# Minibinder design against a secondary thiamine-phosphate synthase enzyme

An arginine projects from a strand in the middle of this site on the target, a secondary thiamine-phosphate synthase enzyme. Its long side chain offers a binder both a hydrocarbon stem and a charged tip.

Target sequence: MITNSQNIYQQAIRLGTSGKTLQNITSAVQNAVQKSGIQTGMCTLFLRHSSASLIIQENADPDVLKDLERFFAKLVPENGRDYIHADEGPDDMPAHIRTVLTSTSENIPIAQGRLVLGTWQGIYVWEHRDRGRTREVVVHIAGN

Starting binder, 67 residues: MLTFEEFAKEQGNNLTVFLYDDDVIYGIQAKSIETAYKIYQFIYDKANQDEDYEDIFEEALEKFPGQ

Computed backbone of the complex, before any changes:
């Protein structure tokens, strides 16, 4: 029998997104940390999708997020003419490419029952498709 | 139920309305604070009718589809 293990808490976050937006989920993750009762440990976030991203970014000036979306729209144009994978619409393969270029997971330490985010750091789900979807993030918290 | 002004103050720049169930947190993104308040009111009224939270989430997605 294991007698010396961390406490483990898991919760899902299910999101109705809007197309081409970054959705701030910091408060939901902080709620999960508080509900876990874990004071010191690690919060692992895993986005269960291949056409959306999970990132940490500035939460103060919304223009940062707007500029990021504009940059990626130019970097990965939606045309689909050169893609073998073309049967899911013109935004699908670009969304996969954006996901490869970014992240679908984050690891954030917990101290004193809180995420150790800097003042201007937020946790975002980035919808890469043109229309909203249901997206799921697994919140895995381990510690004591 | 929060008034619009109270709701907007608590939301700040966040346009996602969250519904906290035991094992799942649901979030619905709005394009404006006004729409976020409408989603909040919808969720609040359904929760007071003891409707299952997963059903409330799915109904909200249908009533307030994303863009």
């Amino acid at each position: 029998m294991i007698t010396n293990s961390q406490n483990i808490y898991q919760q899902a976050i299910r999101l109705g997104t809007s197309g081409k937006t970054l959705q701030n989920i910091t408060s939901a993750v902080q709620n999960a940390v508080q509900k876990s009762g874990i004071q010191t440990g690690m919060c692992t976030l895993f986005l269960r999708h291949s056409s959306a991203s999970l990132i940490i970014q500035e939460n103060a000036d919304p223009d940062v997020l707007k500029d990021l979306e504009r940059f990626f729209a130019k970097l990965v144009p939606e045309n689909g003419r050169d893609y073998i994978h073309a049967d899911e619409g013109p935004d699908d393969m670009p969304a996969h490419i954006r996901t490869v270029l970014t992240s679908t997971s984050e690891n954030i330490p917990i101290a004193q029952g809180r995420l150790v985010l800097g003042t201007w750091q937020g946790i975002y789900v980035w919808e890469h498709r043109d229309r909203g979807r249901t997206r799921e993030v697994v919140v895995h918290i381990a510690g004591n | 139920m929060l008034t619009f002004e109270e709701f907007a103050k608590e939301q700040g720049n966040n346009l996602t309305v969250f519904l906290y169930d035991d094992d799942v947190i649901y979030g619905i993104q709005a394009k404006s604070i006004e729409t976020a308040y409408k989603i909040y009111q919808f969720i609040y009224d359904k929760a007071n009718q003891d409707e299952d939270y997963e059903d409330i989430f799915e109904e909200a997605l249908e009533k307030f589809p994303g863009q």

All structures and binding effects here come from computation, with nothing measured in the laboratory.

The binder's second strand pairs with the target's backbone at Ala12, Arg14 and Gly16. Binder Val24, Tyr26, Glu54 and Phe57 surround that arginine, while binder Phe18 and Ile25 reach toward target Ala28 on a neighbouring helix. Each mutant is made from, and compared with, the working design, meaning the best design up to that point.

## I25L

Binder Ile25, on the second strand, rests against target Gln11, Ile13 and Ala28 and hydrogen-bonds to the backbone of Ala12 and Arg14. Changing it to leucine is predicted to be very harmful. Leucine keeps the strand pairing but loses the Gln11 contact, and binder Phe18 parts from target Ile25. Since the two side chains are equal in size, shape is the likely issue: isoleucine branches nearer the backbone, which also suits strands.

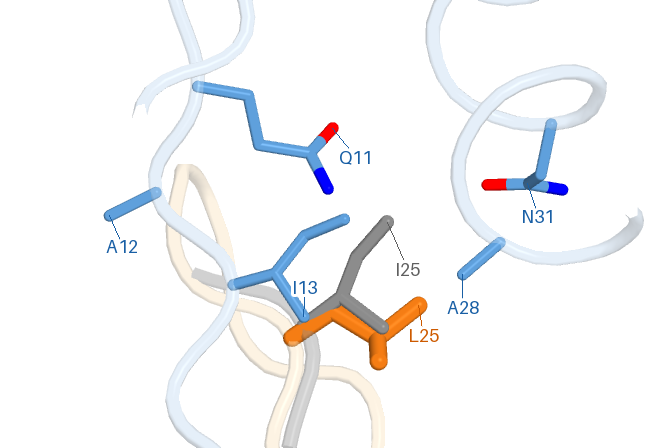
I25L beside target Gln11, Ile13 and Ala28, with the old side chain gray, the new one orange and target residues blue. Here and below, any dashes link polar atoms that lie close in one sampled model; some don't hold up in repeat predictions, and the text doesn't count them.

## T35I

Thr35, in the binder's second helix, has no lasting contact with the target. Isoleucine here is predicted to be harmless. It makes no steady contact either, so the added hydrophobic surface probably has nothing on the target to cover.

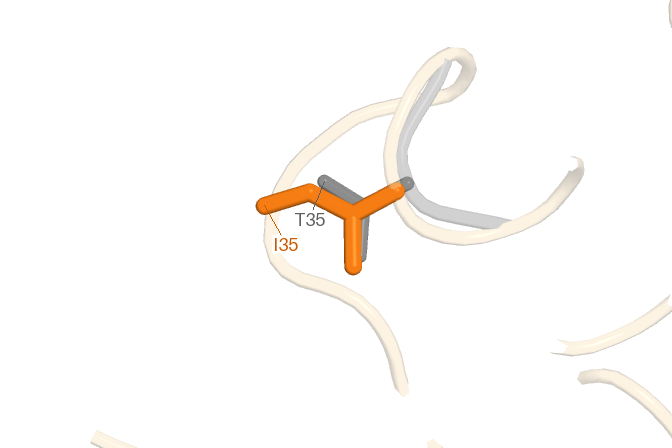
T35I, with no target residue near enough to be drawn.

## K31H

Binder Lys31 sits in a loop after the second strand, without a steady target partner. The prediction for histidine is neutral. The ring only grazes target Ser18, apparently too lightly to matter, and the working design keeps lysine.

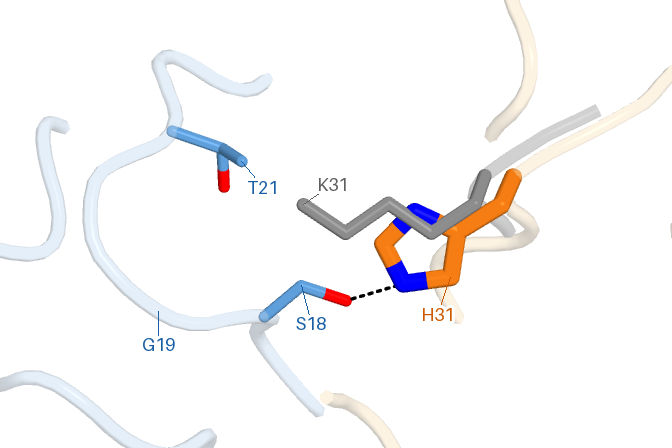
K31H near target Ser18, Gly19 and Thr21.

## N14D + V24L

Binder loop residue Asn14 brushes target Asn24 and Ser27, while Val24 on the second strand lies against target Ala12 and Arg14. Together the mutations are predicted to be harmless, and neither is kept. Aspartate hydrogen-bonds to target Asn24 and leucine retains valine's partners, but binder Asp22 and Asp23 lose their bonds to target Gln11 and Ala12, respectively. Gains and losses may cancel.

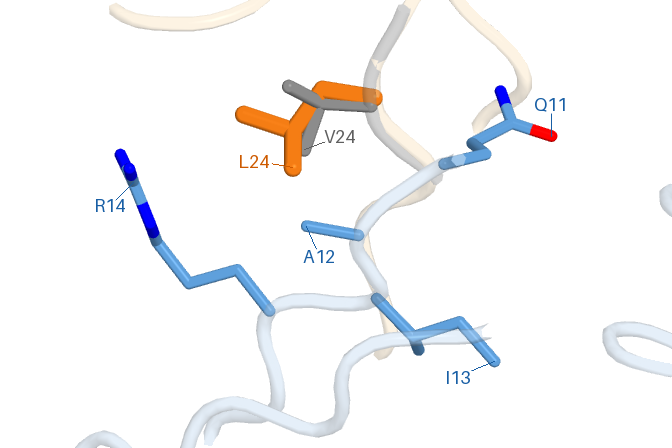
V24L beside target Ala12, Ile13 and Arg14.

## Y26D

Tyr26, on the binder's second strand, leans against target Arg14. Aspartate in its place is predicted to be very harmful, even though it forms a salt bridge with the arginine. Backbone bonds to target Ala12 and Gly19 also disappear. An exposed charge pair probably cannot replace a broad aromatic face against arginine, and aspartate is a poor strand former.

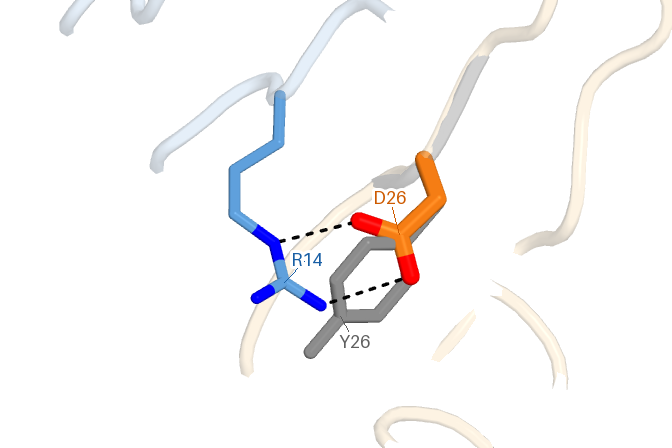
Y26D next to target Arg14.

## D23I + E54W

Binder loop residue Asp23 bonds to target Ala12 through the backbone, and Glu54 in the third helix forms a salt bridge with target Arg14. This mutant is predicted to be harmful. Isoleucine merely skims target Gln11 and Ala12, and tryptophan finds no steady partner. Either lost polar interaction could be responsible.

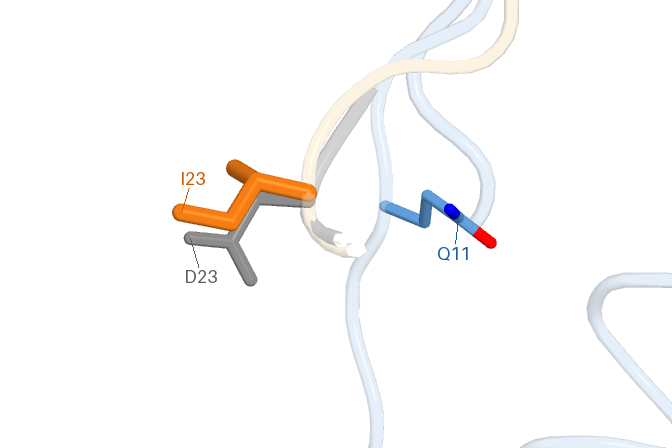
D23I near target Gln11.

## I25L + E54L

Leucine now replaces both binder Ile25, which meets target Gln11, Ile13 and Ala28, and Glu54, the salt-bridge partner of target Arg14. The pair is predicted to be very harmful. Leu25 again misses Gln11, and Leu54 has no lasting target contact. Because I25L alone carries a large predicted penalty, this says little about the salt bridge's worth.

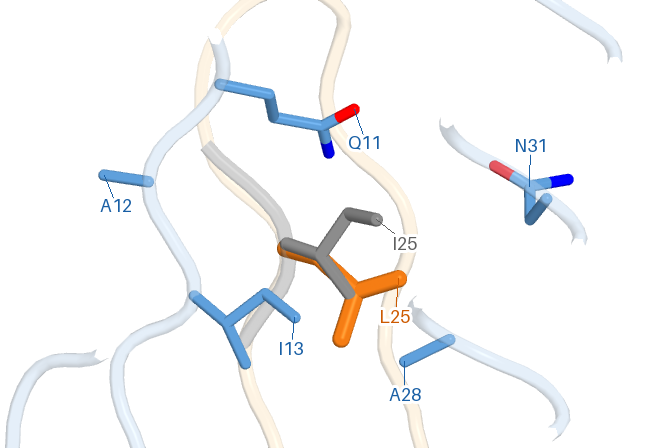
I25L among target Gln11, Ile13, Ala28 and Asn31.

## D22E

Asp22, in the loop between the binder's strands, uses its backbone to hydrogen-bond with target Gln11 and Lys35. Lengthening it to glutamate is predicted to be harmless. The Lys35 bond survives while the Gln11 bond goes, suggesting some slack here when the side chain stays acidic. Aspartate remains in the working design.

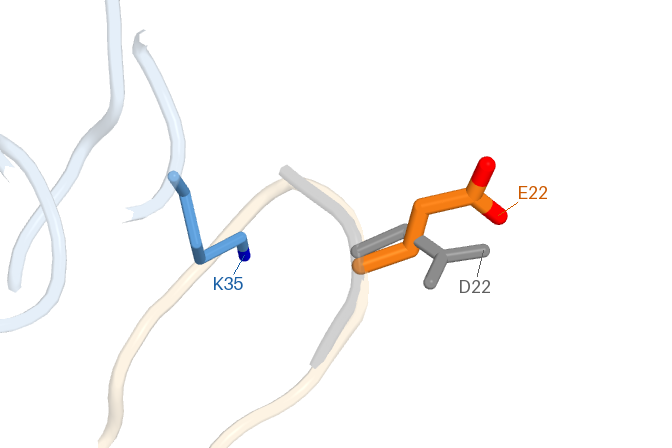
D22E near target Lys35.

## D21S + I25Q

The backbone of binder loop residue Asp21 bonds to target Lys35, and binder Ile25 sits against target Gln11, Ile13 and Ala28. The predicted effect of mutating both is very harmful. Serine loses the Lys35 bond. Glutamine hydrogen-bonds to target Gln11 and the backbone of Ala28, but leaves Ile13. Placing a polar amide on this hydrophobic patch is a plausible cause, though the two mutations are not separated.

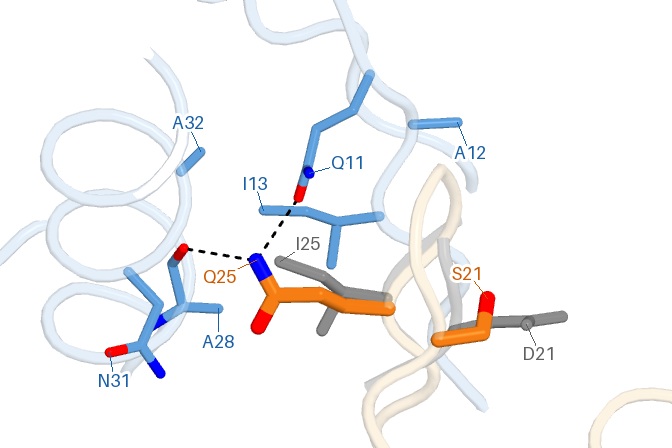
I25Q and D21S, with target Gln11, Ile13, Ala28 and Asn31.

## T16V

Thr16, on the binder's first strand, lightly touches target Gln23 and Asn24. Valine is predicted to be helpful, and T16V enters the working design. It settles more firmly against Gln23. Swapping a hydroxyl for a methyl preserves the branched shape and probably gives a better partner for the glutamine's hydrocarbon stem.

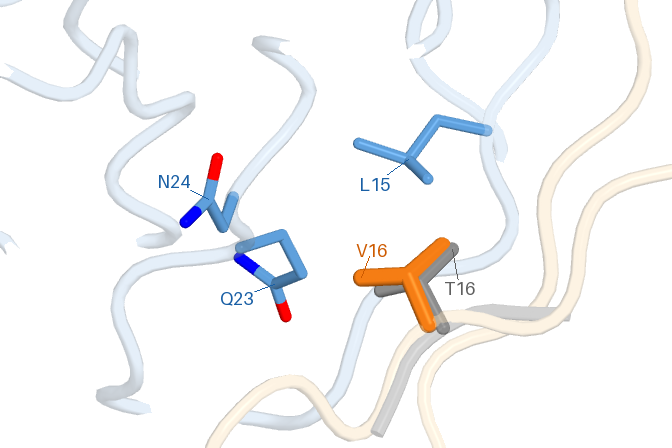
T16V beside target Leu15, Gln23 and Asn24.

## I28V

Binder Ile28, on the second strand, makes only glancing contact with target Leu15 and Gly16. Trimming it to valine is predicted to be harmless and is not carried forward. The same light contacts persist, although binder Gln67 loses its backbone bond to target Gly132. The missing methyl seems to contribute little.

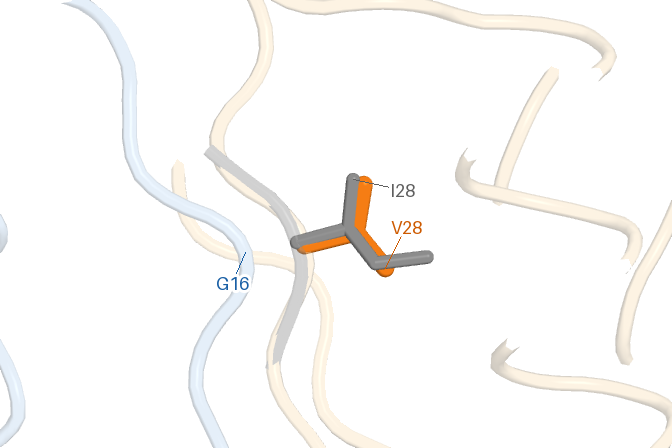
I28V near target Gly16.

## F57M + L61H

In the binder's third helix, Phe57 presses against target Arg14 and Thr134, and Leu61 brushes target Gly16 and Thr134. Replacing both is predicted to be harmful. Methionine holds no steady contact, histidine just reaches Gly16, and binder Glu54 loses its salt bridge. The phenyl ring may help position the arginine, but the histidine could share the blame.

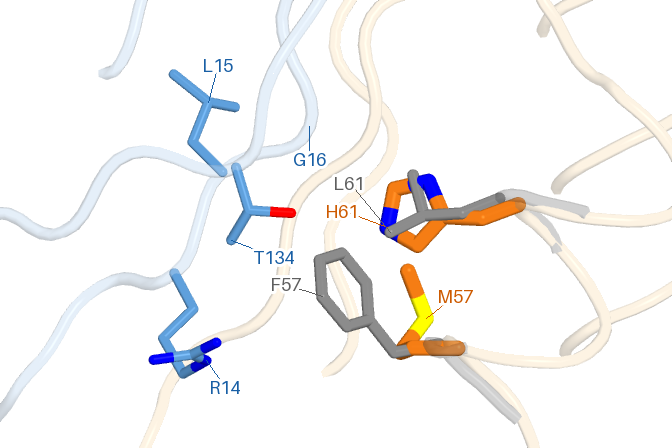
F57M and L61H near target Arg14, Gly16 and Thr134.

## N13Y + D22Q

Binder Asn13 hydrogen-bonds to the backbone of target Ala60, and Asp22, in a different loop, bonds through its own backbone to target Gln11 and Lys35. The combination is predicted to be harmful. Tyrosine trades the Ala60 bond for contact with target Pro62, while glutamine keeps aspartate's bonds. The cost might come from the lost hydrogen bond or from removing a negative charge near Lys35.

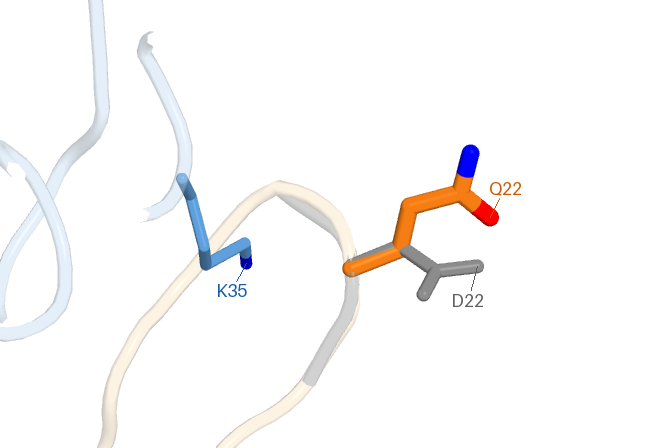
D22Q near target Lys35.

## Q29S + P65L

Gln29, on the binder's second strand, pairs with the backbone of target Gly16 and lies against Thr17 and Gln23. Pro65, in its third helix, has no steady target contact. This mutant is predicted to be helpful, and both mutations join the working design.

Serine keeps glutamine's contacts and adds hydrogen bonds to target Ser18 and Gln23. Leucine covers target Gly16, and binder Gln67 rearranges to bond with the backbone of target Thr17 and Gly132 and rest against Arg133. A short hydroxyl probably suits the polar loop, while glycine leaves room for leucine. How the credit divides is unknown.

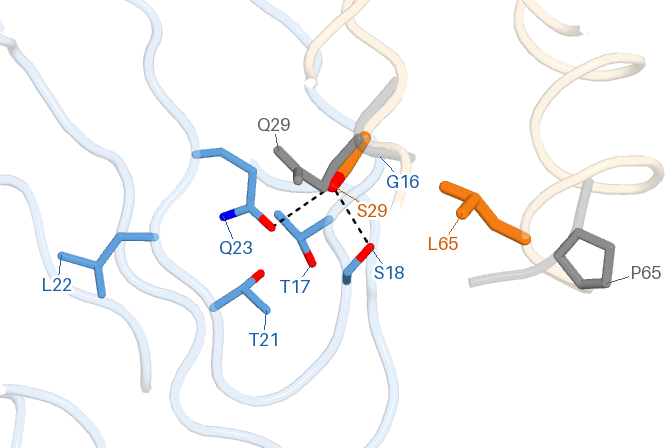
Q29S and P65L with target Gly16, Thr17, Ser18 and Gln23.

## N14Q + G27M

Binder loop residue Asn14 now rests against target Asn24, and Gly27 on the second strand pairs with the backbone of target Arg14 and Gly16. Mutating the two is predicted to be very harmful. Glutamine shifts to target Leu22 and Gln23, and methionine reaches target Ile13, Leu15 and Ile25. Meanwhile, binder Asn13, Val16 and Phe18 lose contacts. Methionine may be wedging the surfaces apart, although N14Q could contribute.

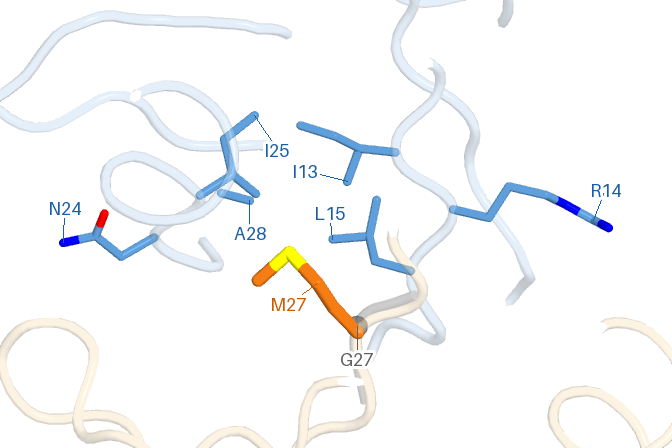
G27M among target Ile13, Leu15 and Ile25.

## D22L

This mutation puts leucine at binder Asp22, whose backbone bonds to target Gln11 and Lys35. It is predicted to be very harmful, and the complex cannot be modelled reliably enough to assign new contacts. Backbone bonds alone do not explain this. Given the results with glutamate and glutamine, an acidic side chain may support the loop's shape or its attraction to Lys35.

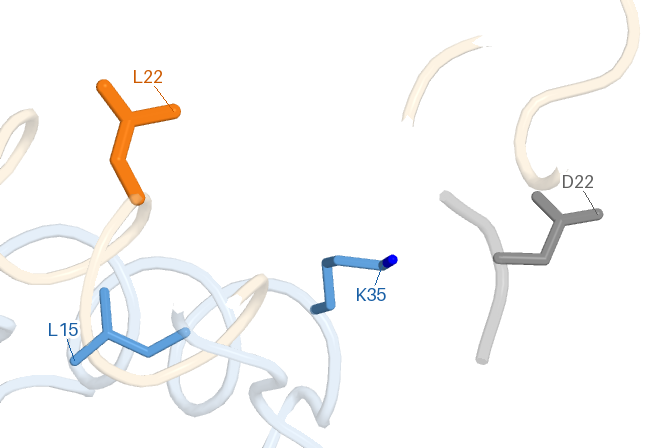
D22L laid onto the earlier design's pose, with target Leu15 and Lys35.

## D21A

In the working design, the backbone of binder loop residue Asp21 bonds to target Gln11 and Lys35. Alanine is predicted to be harmless and is not adopted. It only grazes Lys35, but binder Asp23 picks up a bond to Gln11, so the loop appears able to compensate. This tolerance also hints that I25Q drove the predicted loss in D21S + I25Q.

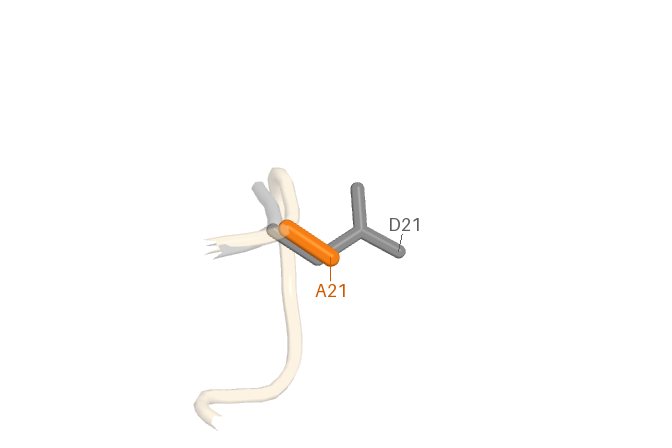
D21A, with no target residue close enough to be shown.

## The final design

The best design overall carries T16V + Q29S + P65L. It is predicted to bind far better than the starting binder, with a confidently modelled interface.

Final sequence: MLTFEEFAKEQGNNLVVFLYDDDVIYGISAKSIETAYKIYQFIYDKANQDEDYEDIFEEALEKFLGQ

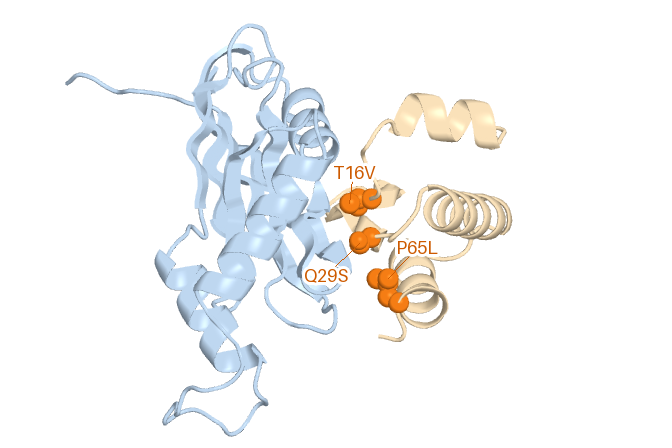
The final complex, with the target pale blue, the binder pale orange and the side chains that differ from the start as orange spheres.

## What this target wants

The predictions favor a binder strand paired with target Ala12, Arg14 and Gly16, with closely fitted side chains. Binder position 25 prefers isoleucine against target Gln11, Ile13 and Ala28, where even leucine is costly. Glycine looks safest at binder position 27, though its replacement appears only in a double mutant.

Around target Arg14, the predictions favor the aromatic ring of binder Tyr26 over an acid. Binder Phe57 and Glu54 also seem worth keeping, although neither is tested alone. Near target Lys35, binder position 22 does best with an acid, whereas position 21 accepts alanine.

The predicted gains cluster around target Gly16 to Gln23: a small, branched hydrophobe at binder position 16 and, as a pair, serine at 29 with leucine at 65. The changes at binder positions 28, 31 and 35 make little difference. The predictions argue against leucine at 22, against trading snug packing for polar bonds, and against adding bulk that displaces neighbouring contacts.